The target is a putative quinol monooxygenase from Micrococcales.

Target sequence: MEHVDLIAAIDVTPGEVDAVRDLLAQYAEEVRSEAGNLRFEVYAADGEPSRILVVERYEDPAAFEVHLADPRNAAFNAALEDVLDGAGSRLTMLRRLV

Starting nanobody sequence, numbered sequentially along the chain: QVQLQESGGGLVQAGGSLRLSCAASGRTFSINYMGWFRQAPGKEREFVAAVMWYVGTTYNADSVKGRFTISRDNAKNTVSLQMNSLKPEDTAVYYCAALLLGSADYLNMKYWGQGTQVTVSS

A model of the two together, with the target as the first chain:
């Protein structure tokens, strides 16, 4: 199994949560339309509405490369940075243990 | 904005080894690829090696394959180039480079360090 698993963490400035949620809702539809995307689920940490976590899975490293090179990815990241005054998402690549 | 700082250059005898390091700072979350290029006097800058930042896939120019190894350390925001079996023709200024999210064209990197000199004597 060569799936790529990751979590994207976004710490949202208080007052900007609605704007970031709207950006993510639109972007999630675009990502889910990618042939190689197997999971794109957006959560807020329970009790911490400004701490957004996105759980992602791609079919393989090539599928993830397509995702990261997609102009829509760059456009989303630019919009996010604009809303968050230069902050963005932090990606943590995951390795399955069980 | 991403800032890149190379270290580890110097003078080495043919057949020897050298390790270059490059520290990235600034908006490092936007990095998709990091890599090394080199430029010898009177020649155009040429690709040496690249690594895909998050998944770790590496690419090497044919002229250095089997001799040079690129690696990255995401926690320290660094990329390294291990250079073995060095030849006089490897003499050049070596540049660290980075390509941001939204492109996979690692032969056309966007951010560049100042360069570090590597000199291989016969």
């Amino acid at each position: 199994m060569e799936h790529v698993d990751l979590i994207a963490a976004i710490d949202v400035t208080p007052g900007e949560v609605d704007a970031v949620r709207d950006l993510l809702a639109q972007y999630a539809e675009e990502v889910r339309s990618e042939a190689g995307n197997l999971r794109f689920e957006v959560y807020a940490a329970d009790g911490e509405p400004s701490r957004i976590l996105v759980v992602e899975r791609y079919e393989d490293p090539a599928a993830f490369e397509v995702h990261l090179a997609d102009p829509r990815n760059a456009a989303f990241n630019a919009a996010l940075e604009d809303v968050l005054d230069g902050a963005g998402s932090r990606l943590t690549m995951l390795r399955r243990l069980v | 904005q991403v800032q890149l700082q190379e270290s580890g250059g110097g003078l080495v005898q043919a057949g020897g080894s050298l390790r270059l390091s490059c520290a990235a700072s600034g908006r490092t979350f936007s990095i998709n690829y990091m890599g090394w290029f080199r430029q010898a006097p009177g020649k155009e800058r040429e690709f040496v090696a690249a690594v895909m930042w998050y998944v770790g896939t590496t690419y090497n120019a044919d002229s250095v394959k089997g001799r040079f190894t690129i690696s990255r350390d995401n926690a320290k925001n660094t990329v390294s180039l291990q250079m073995n079996s060095l030849k006089p023709e490897d003499t050049a200024v070596y540049y660290c480079a980075a390509l941001l999210l939204g492109s996979a064209d690692y032969l056309n990197m966007k951010y560049w360090g100042q360069g570090t000199q590597v000199t291989v004597s016969s």

All structures and effects on binding described here were computed by a predictive model, not measured in a laboratory.

The first mutant combined R27K and Y33F in the binder's CDR1 with L101E in CDR3, and was computed to be strongly unfavorable relative to the starting design, which remained the baseline. R27 had formed a salt bridge with target E81, Y33 had hydrogen-bonded to target E65, and L101 had rested against target L68. The mutant could not be placed reliably. Removing a bonding hydroxyl and putting a charge beside a leucine were both plausible costs.

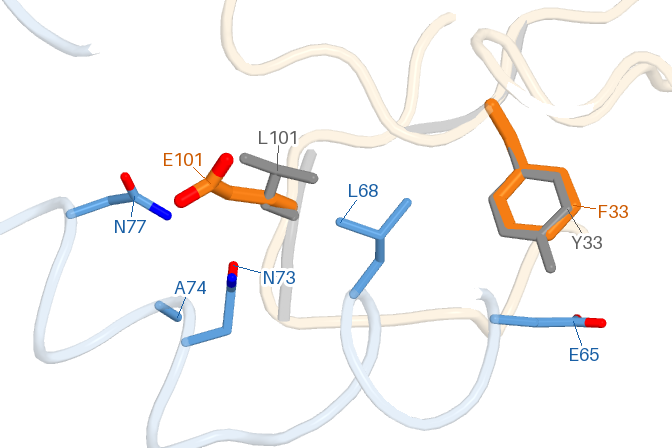
L101E and Y33F are overlaid on the earlier pose near target E65, L68 and N77, with old side chains in gray, new ones in orange and target residues in blue. In every panel, a dashed line is a polar contact in that particular model; the text goes by what most predictions agree on, which may be fewer bonds.

Y33N with S103F was also computed to be highly unfavorable. No dependable pose emerged. Asparagine may have been too short to replace the tyrosine's bond to target E65, while phenylalanine added bulk where the CDR3 serine had only grazed target L68 and A69.

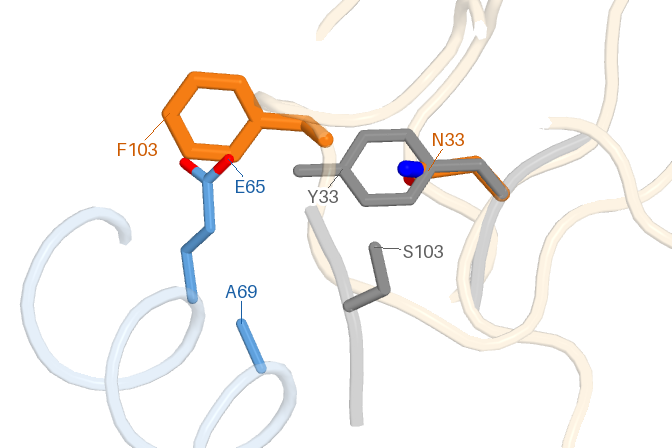
S103F and Y33N are superimposed on the earlier pose beside target E65 and A69.

Pairing F29Y with S103A gave an unfavorable prediction. In CDR1, F29 had lain against target E81. Each change amounted to one hydroxyl group gained or lost, yet the binding mode became uncertain, and the contacts did not explain why.

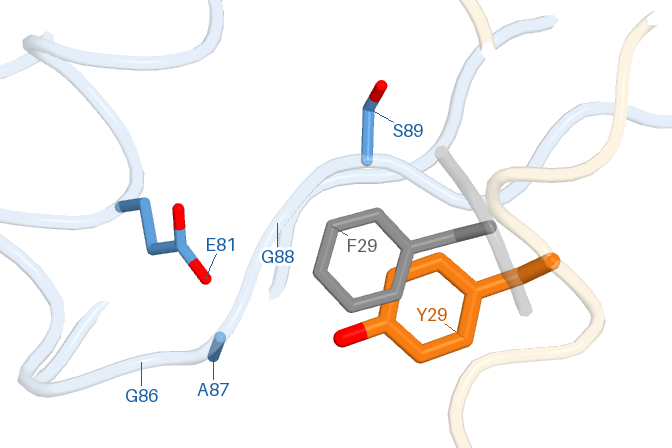
F29Y is shown with target E81 and the G86 to S89 loop.

The computed effect of Y54M with S103F was severely unfavorable. Y54, in CDR2, had covered the target's strand residues L91 and M93. The mutant lacked a trustworthy pose, perhaps because flexible methionine replaced a flat ring poorly, although S103F could also have been responsible.

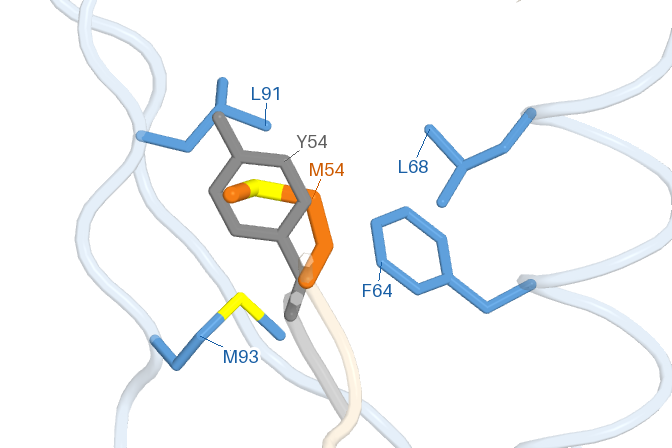
Y54M is shown with target F64, L68, L91 and M93.

The CDR1 changes F29L and S30Y were computed to be favorable, and this mutant became the baseline. Residue 29 left target E81 and only brushed S89 and R90. At position 30, where serine had scarcely reached target E81, tyrosine settled against target N77. Binder Y54 also gained contact with target L68. The added packing by the two tyrosines may have accounted for the gain.

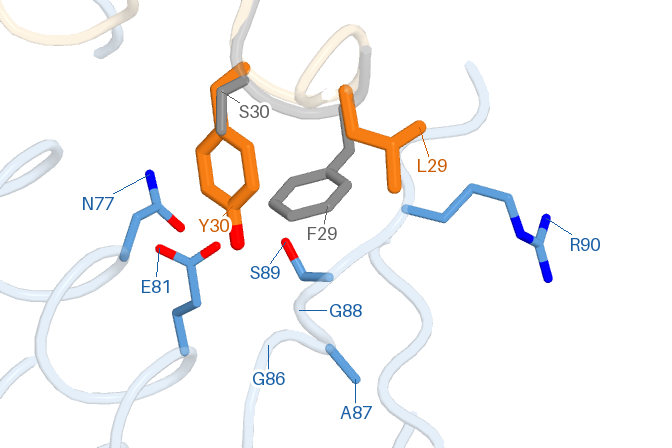
F29L and S30Y are shown among target N77, E81, S89 and R90.

On that background, L29Y, Y30S and N32S together were predicted to be unfavorable. Y29 lay more fully against target R90, but S30 gave up the contact with N77, and shortening residue 32 left only a glancing touch on L68. Elsewhere, binder M52, Y59 and A104 gained contacts with target F64, E65 and A69, respectively. These apparently did not offset the loss of the salt bridge from R27 to target E81, or the withdrawal of Y54 and L101 from target L68.

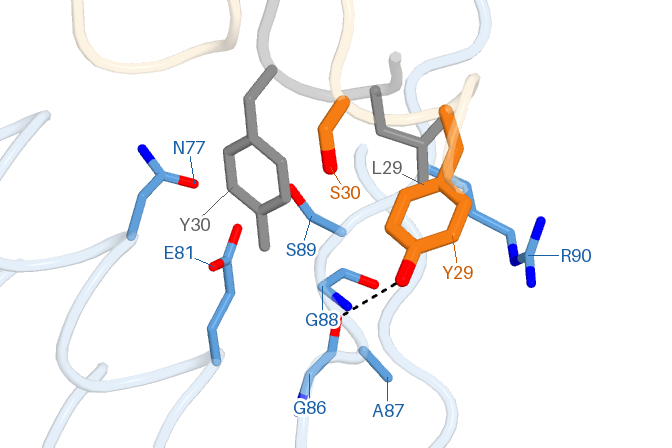
L29Y and Y30S are shown with target N77, E81 and R90.

A mutant carrying N32S in CDR1, M52N in CDR2 and L99N in CDR3 was computed to be favorable and replaced the baseline. Residue 32 let go of target L68, and residue 99 had no lasting contact before or after. N52 stayed against target E65, where a polar amide may have suited the carboxylate better than methionine had. The pose also shifted: binder R27 hydrogen-bonded to the backbone of target G86, Y30 moved from target N77 to G88 and S89, and Y54 and L101 left target L68. The benefit could have come from this repositioning and could not be assigned to one change.

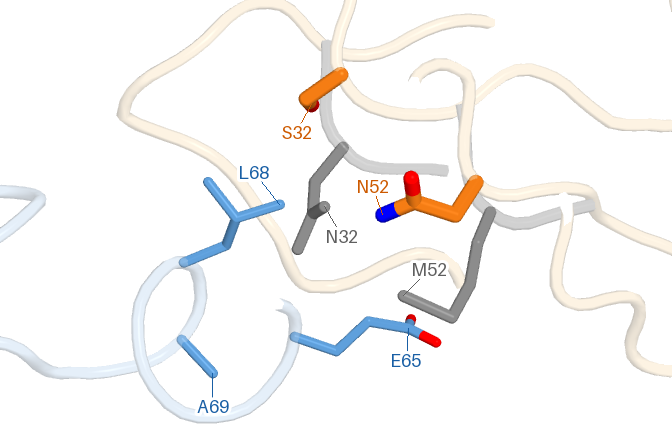
M52N and N32S are shown near target E65, L68 and A69.

Y30H, Y33K and T57I produced a sharply unfavorable computed result. Y30 had spanned target G88, S89 and R90, while Y33 and the CDR2 residue T57 had both hydrogen-bonded to target E65. No reliable complex was obtained. Isoleucine's side chain cannot donate a hydrogen bond, and lysine, despite its complementary charge, may not have reproduced the tyrosine's geometry.

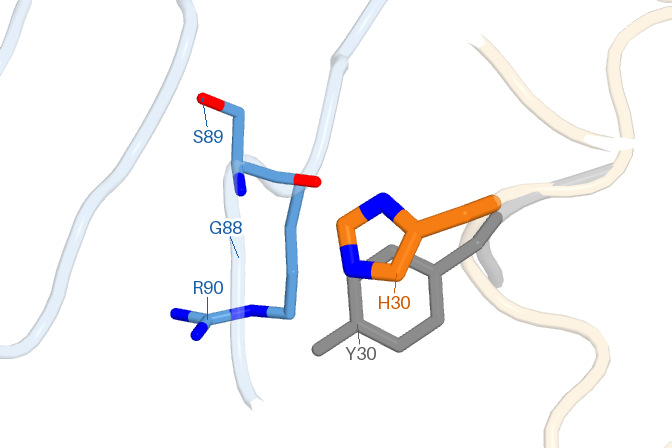
Y30H is overlaid on the earlier pose next to target G88, S89 and R90.

For V55Y with L101M, the prediction was again strongly unfavorable. The CDR2 valine had nestled among target V4, P61, F64 and E65, and L101 had lain against target L91. The mutant's placement was unresolved. A tyrosine was probably too large for a site that enclosed valine, though the methionine's share was unknown.

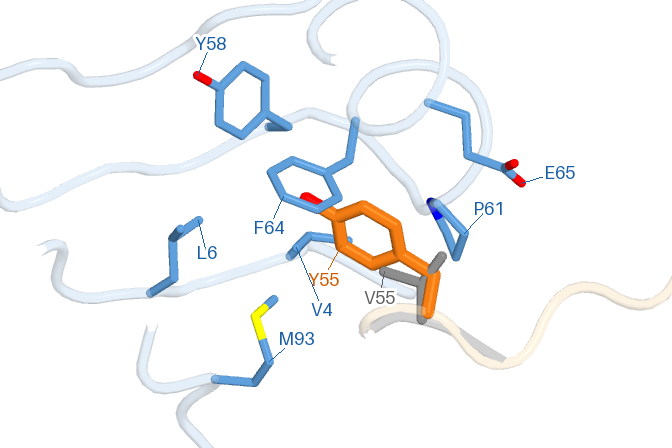
V55Y is superimposed on the earlier pose among target V4, P61, F64 and E65.

Combining Y30H with the CDR3 changes G102H and A104L was computed to be very unfavorable, and left no credible pose. Besides altering the ring that lay along target G88 to R90, it enlarged two small residues facing helices: G102 had skimmed target N73, A74 and N77, and A104 had fitted against L68 and A69. Crowding was a reasonable explanation.

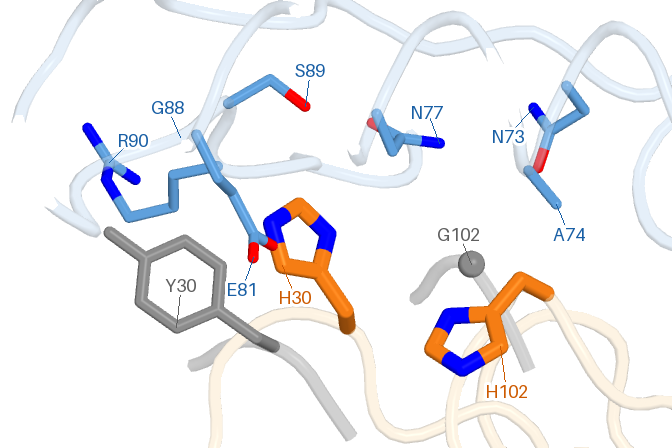
Y30H and G102H are shown with target N73, A74, N77 and G88 to R90.

Y33L with V55I was likewise computed to be heavily unfavorable. The model could not settle on a binding mode. Leucine could not keep the hydrogen bond to target E65, and isoleucine added a carbon to the seemingly snug site beside target V4, P61 and F64. Either could have been the cause.

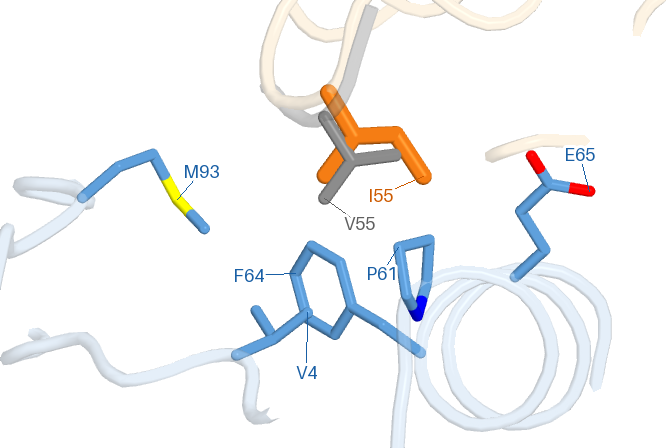
V55I is shown with target V4, P61, F64, E65 and M93.

The prediction for L29Y with Y30T was favorable, and both changes were carried into the baseline. Like the leucine before it, Y29 lay against target R90, where an aromatic face could stack with the arginine. T30 retained only a light touch on target S89, so the broad contact of Y30 was dispensable here. Tyrosine at 29 had appeared in two unfavorable mutants, suggesting that its value depended on the pose and the accompanying changes.

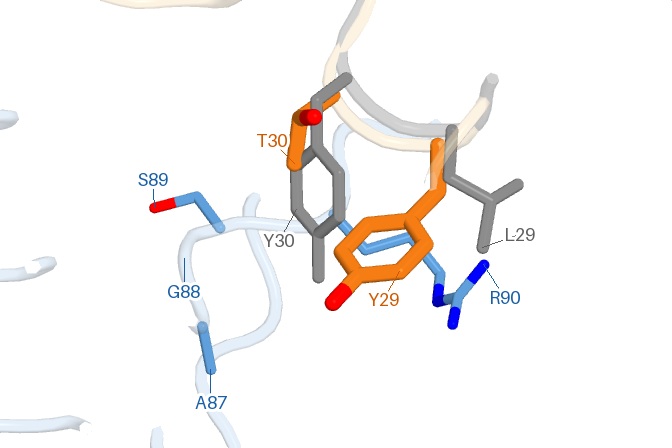
Y30T and L29Y are shown beside target A87, G88, S89 and R90.

Y29N, W53L and L101Y were together computed to be strongly unfavorable. N29 made only faint contact with target R90 and L91, and Y101 lay against target N77 and S89 instead of L91. Residue 53, in CDR2, had no steady contact in either form. The loss of packing along the target strand was a likely cost, although an indirect effect of removing the tryptophan remained possible.

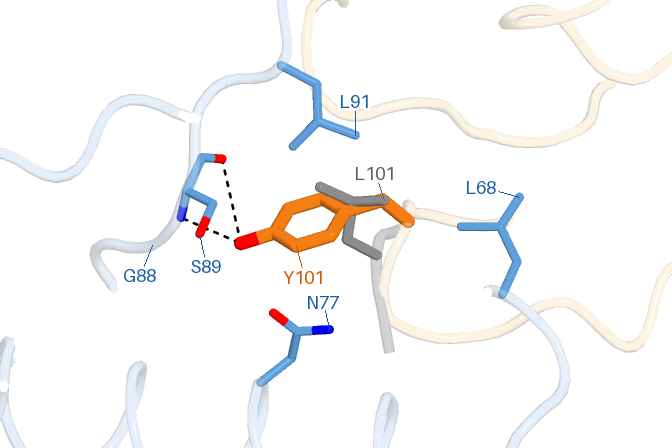
L101Y is shown with target L68, N77, S89 and L91.

A large unfavorable effect was computed for Y54V, Y59R and G102Q. Y54 had covered target F64, L91 and M93, and Y59, in CDR2, had both leaned on and hydrogen-bonded to target E65. The mutant had no well-defined pose. Valine offered much less hydrophobic surface, arginine was not assured of the tyrosine's fit, and glutamine added bulk where glycine had passed close to target N73, A74 and N77.

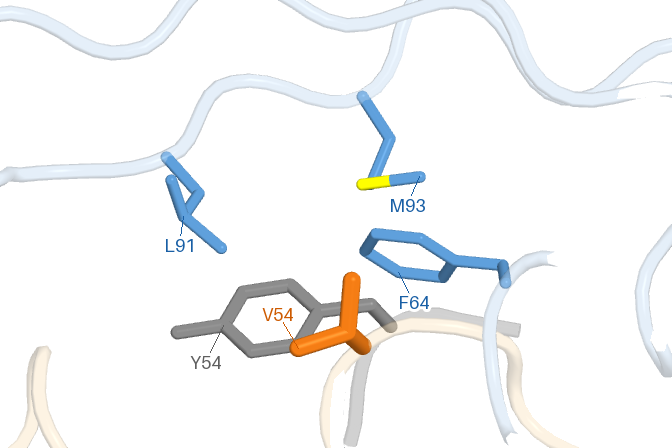
Y54V is shown with target F64, L91 and M93.

Y54F with L101I was computed to be unfavorable. F54 kept the contacts with target F64, L91 and M93 and added L68, while I101 still met L91. Binder Y59, however, no longer rested against target E65. That loss may have mattered, but the contacts explained little else. The penalty was smaller than in mutants that removed the ring at 54, consistent with a preference for an aromatic residue.

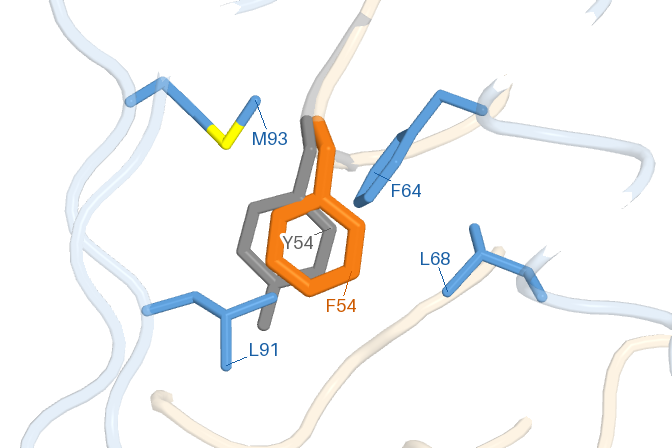
Y54F is shown with target F64, L68, L91 and M93.

With Y29N and Y54I, the computed outcome was highly unfavorable. Both rings facing the target strand were removed, one from R90 and the other from the F64, L91 and M93 patch, and no reliable pose remained. Hydrophobicity alone may not have been enough at 54, though Y29N could have contributed.

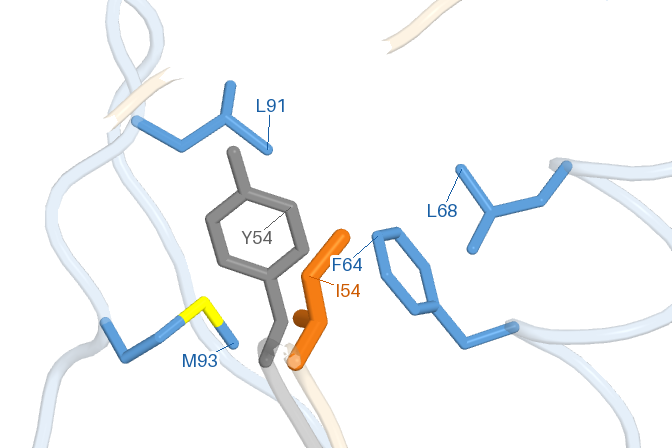
Y54I is shown with target F64, L68, L91 and M93.

L101A with G102D was computed to be strongly unfavorable. A101 contacted target N77 instead of L91, and D102 only grazed target A74, whereas glycine had also brushed N73 and N77. The mutant seemed to have surrendered a hydrophobic contact while introducing a charge with no partner.

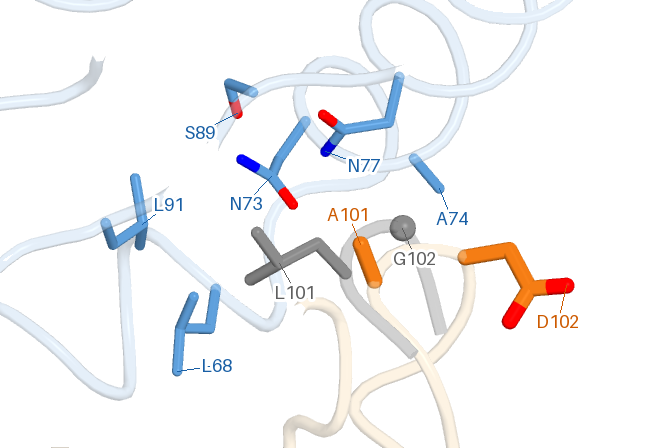
L101A and G102D are shown with target N73, A74, N77 and L91.

The best design overall was therefore the baseline carrying F29Y, S30T, N32S, M52N and L99N relative to the start. It was computed to be far more favorable than the starting nanobody, and its interface was predicted with confidence.

Final sequence: QVQLQESGGGLVQAGGSLRLSCAASGRTYTISYMGWFRQAPGKEREFVAAVNWYVGTTYNADSVKGRFTISRDNAKNTVSLQMNSLKPEDTAVYYCAANLLGSADYLNMKYWGQGTQVTVSS

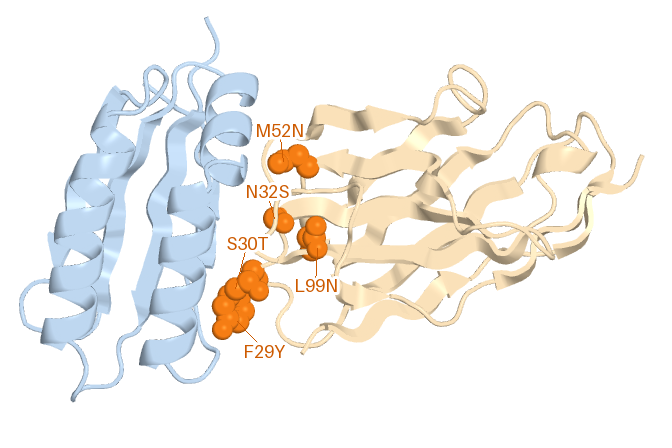
The final complex is shown with the target in pale blue, the binder in pale orange and the side chains that differ from the start as orange spheres.

The predictions favored a binder that surrounded target E65 with neutral polar side chains: hydroxyl donors at Y33, T57 and Y59, with N52 alongside. On the target's hydrophobic surface, they favored an aromatic Y54 over F64, L91 and M93, a compact V55 among V4, P61 and F64, and L101 against L91. At the edges, binder Y29 lay against target R90, R27 bonded to the backbone of target G86, and small residues at 102 and 104 faced the helices.

Because every mutant carried several changes, these preferences were inferred from patterns. With that limit, the predictions argued against removing the hydroxyls around target E65, losing the ring at binder position 54, replacing L101, or enlarging binder residues 55, 102 and 104.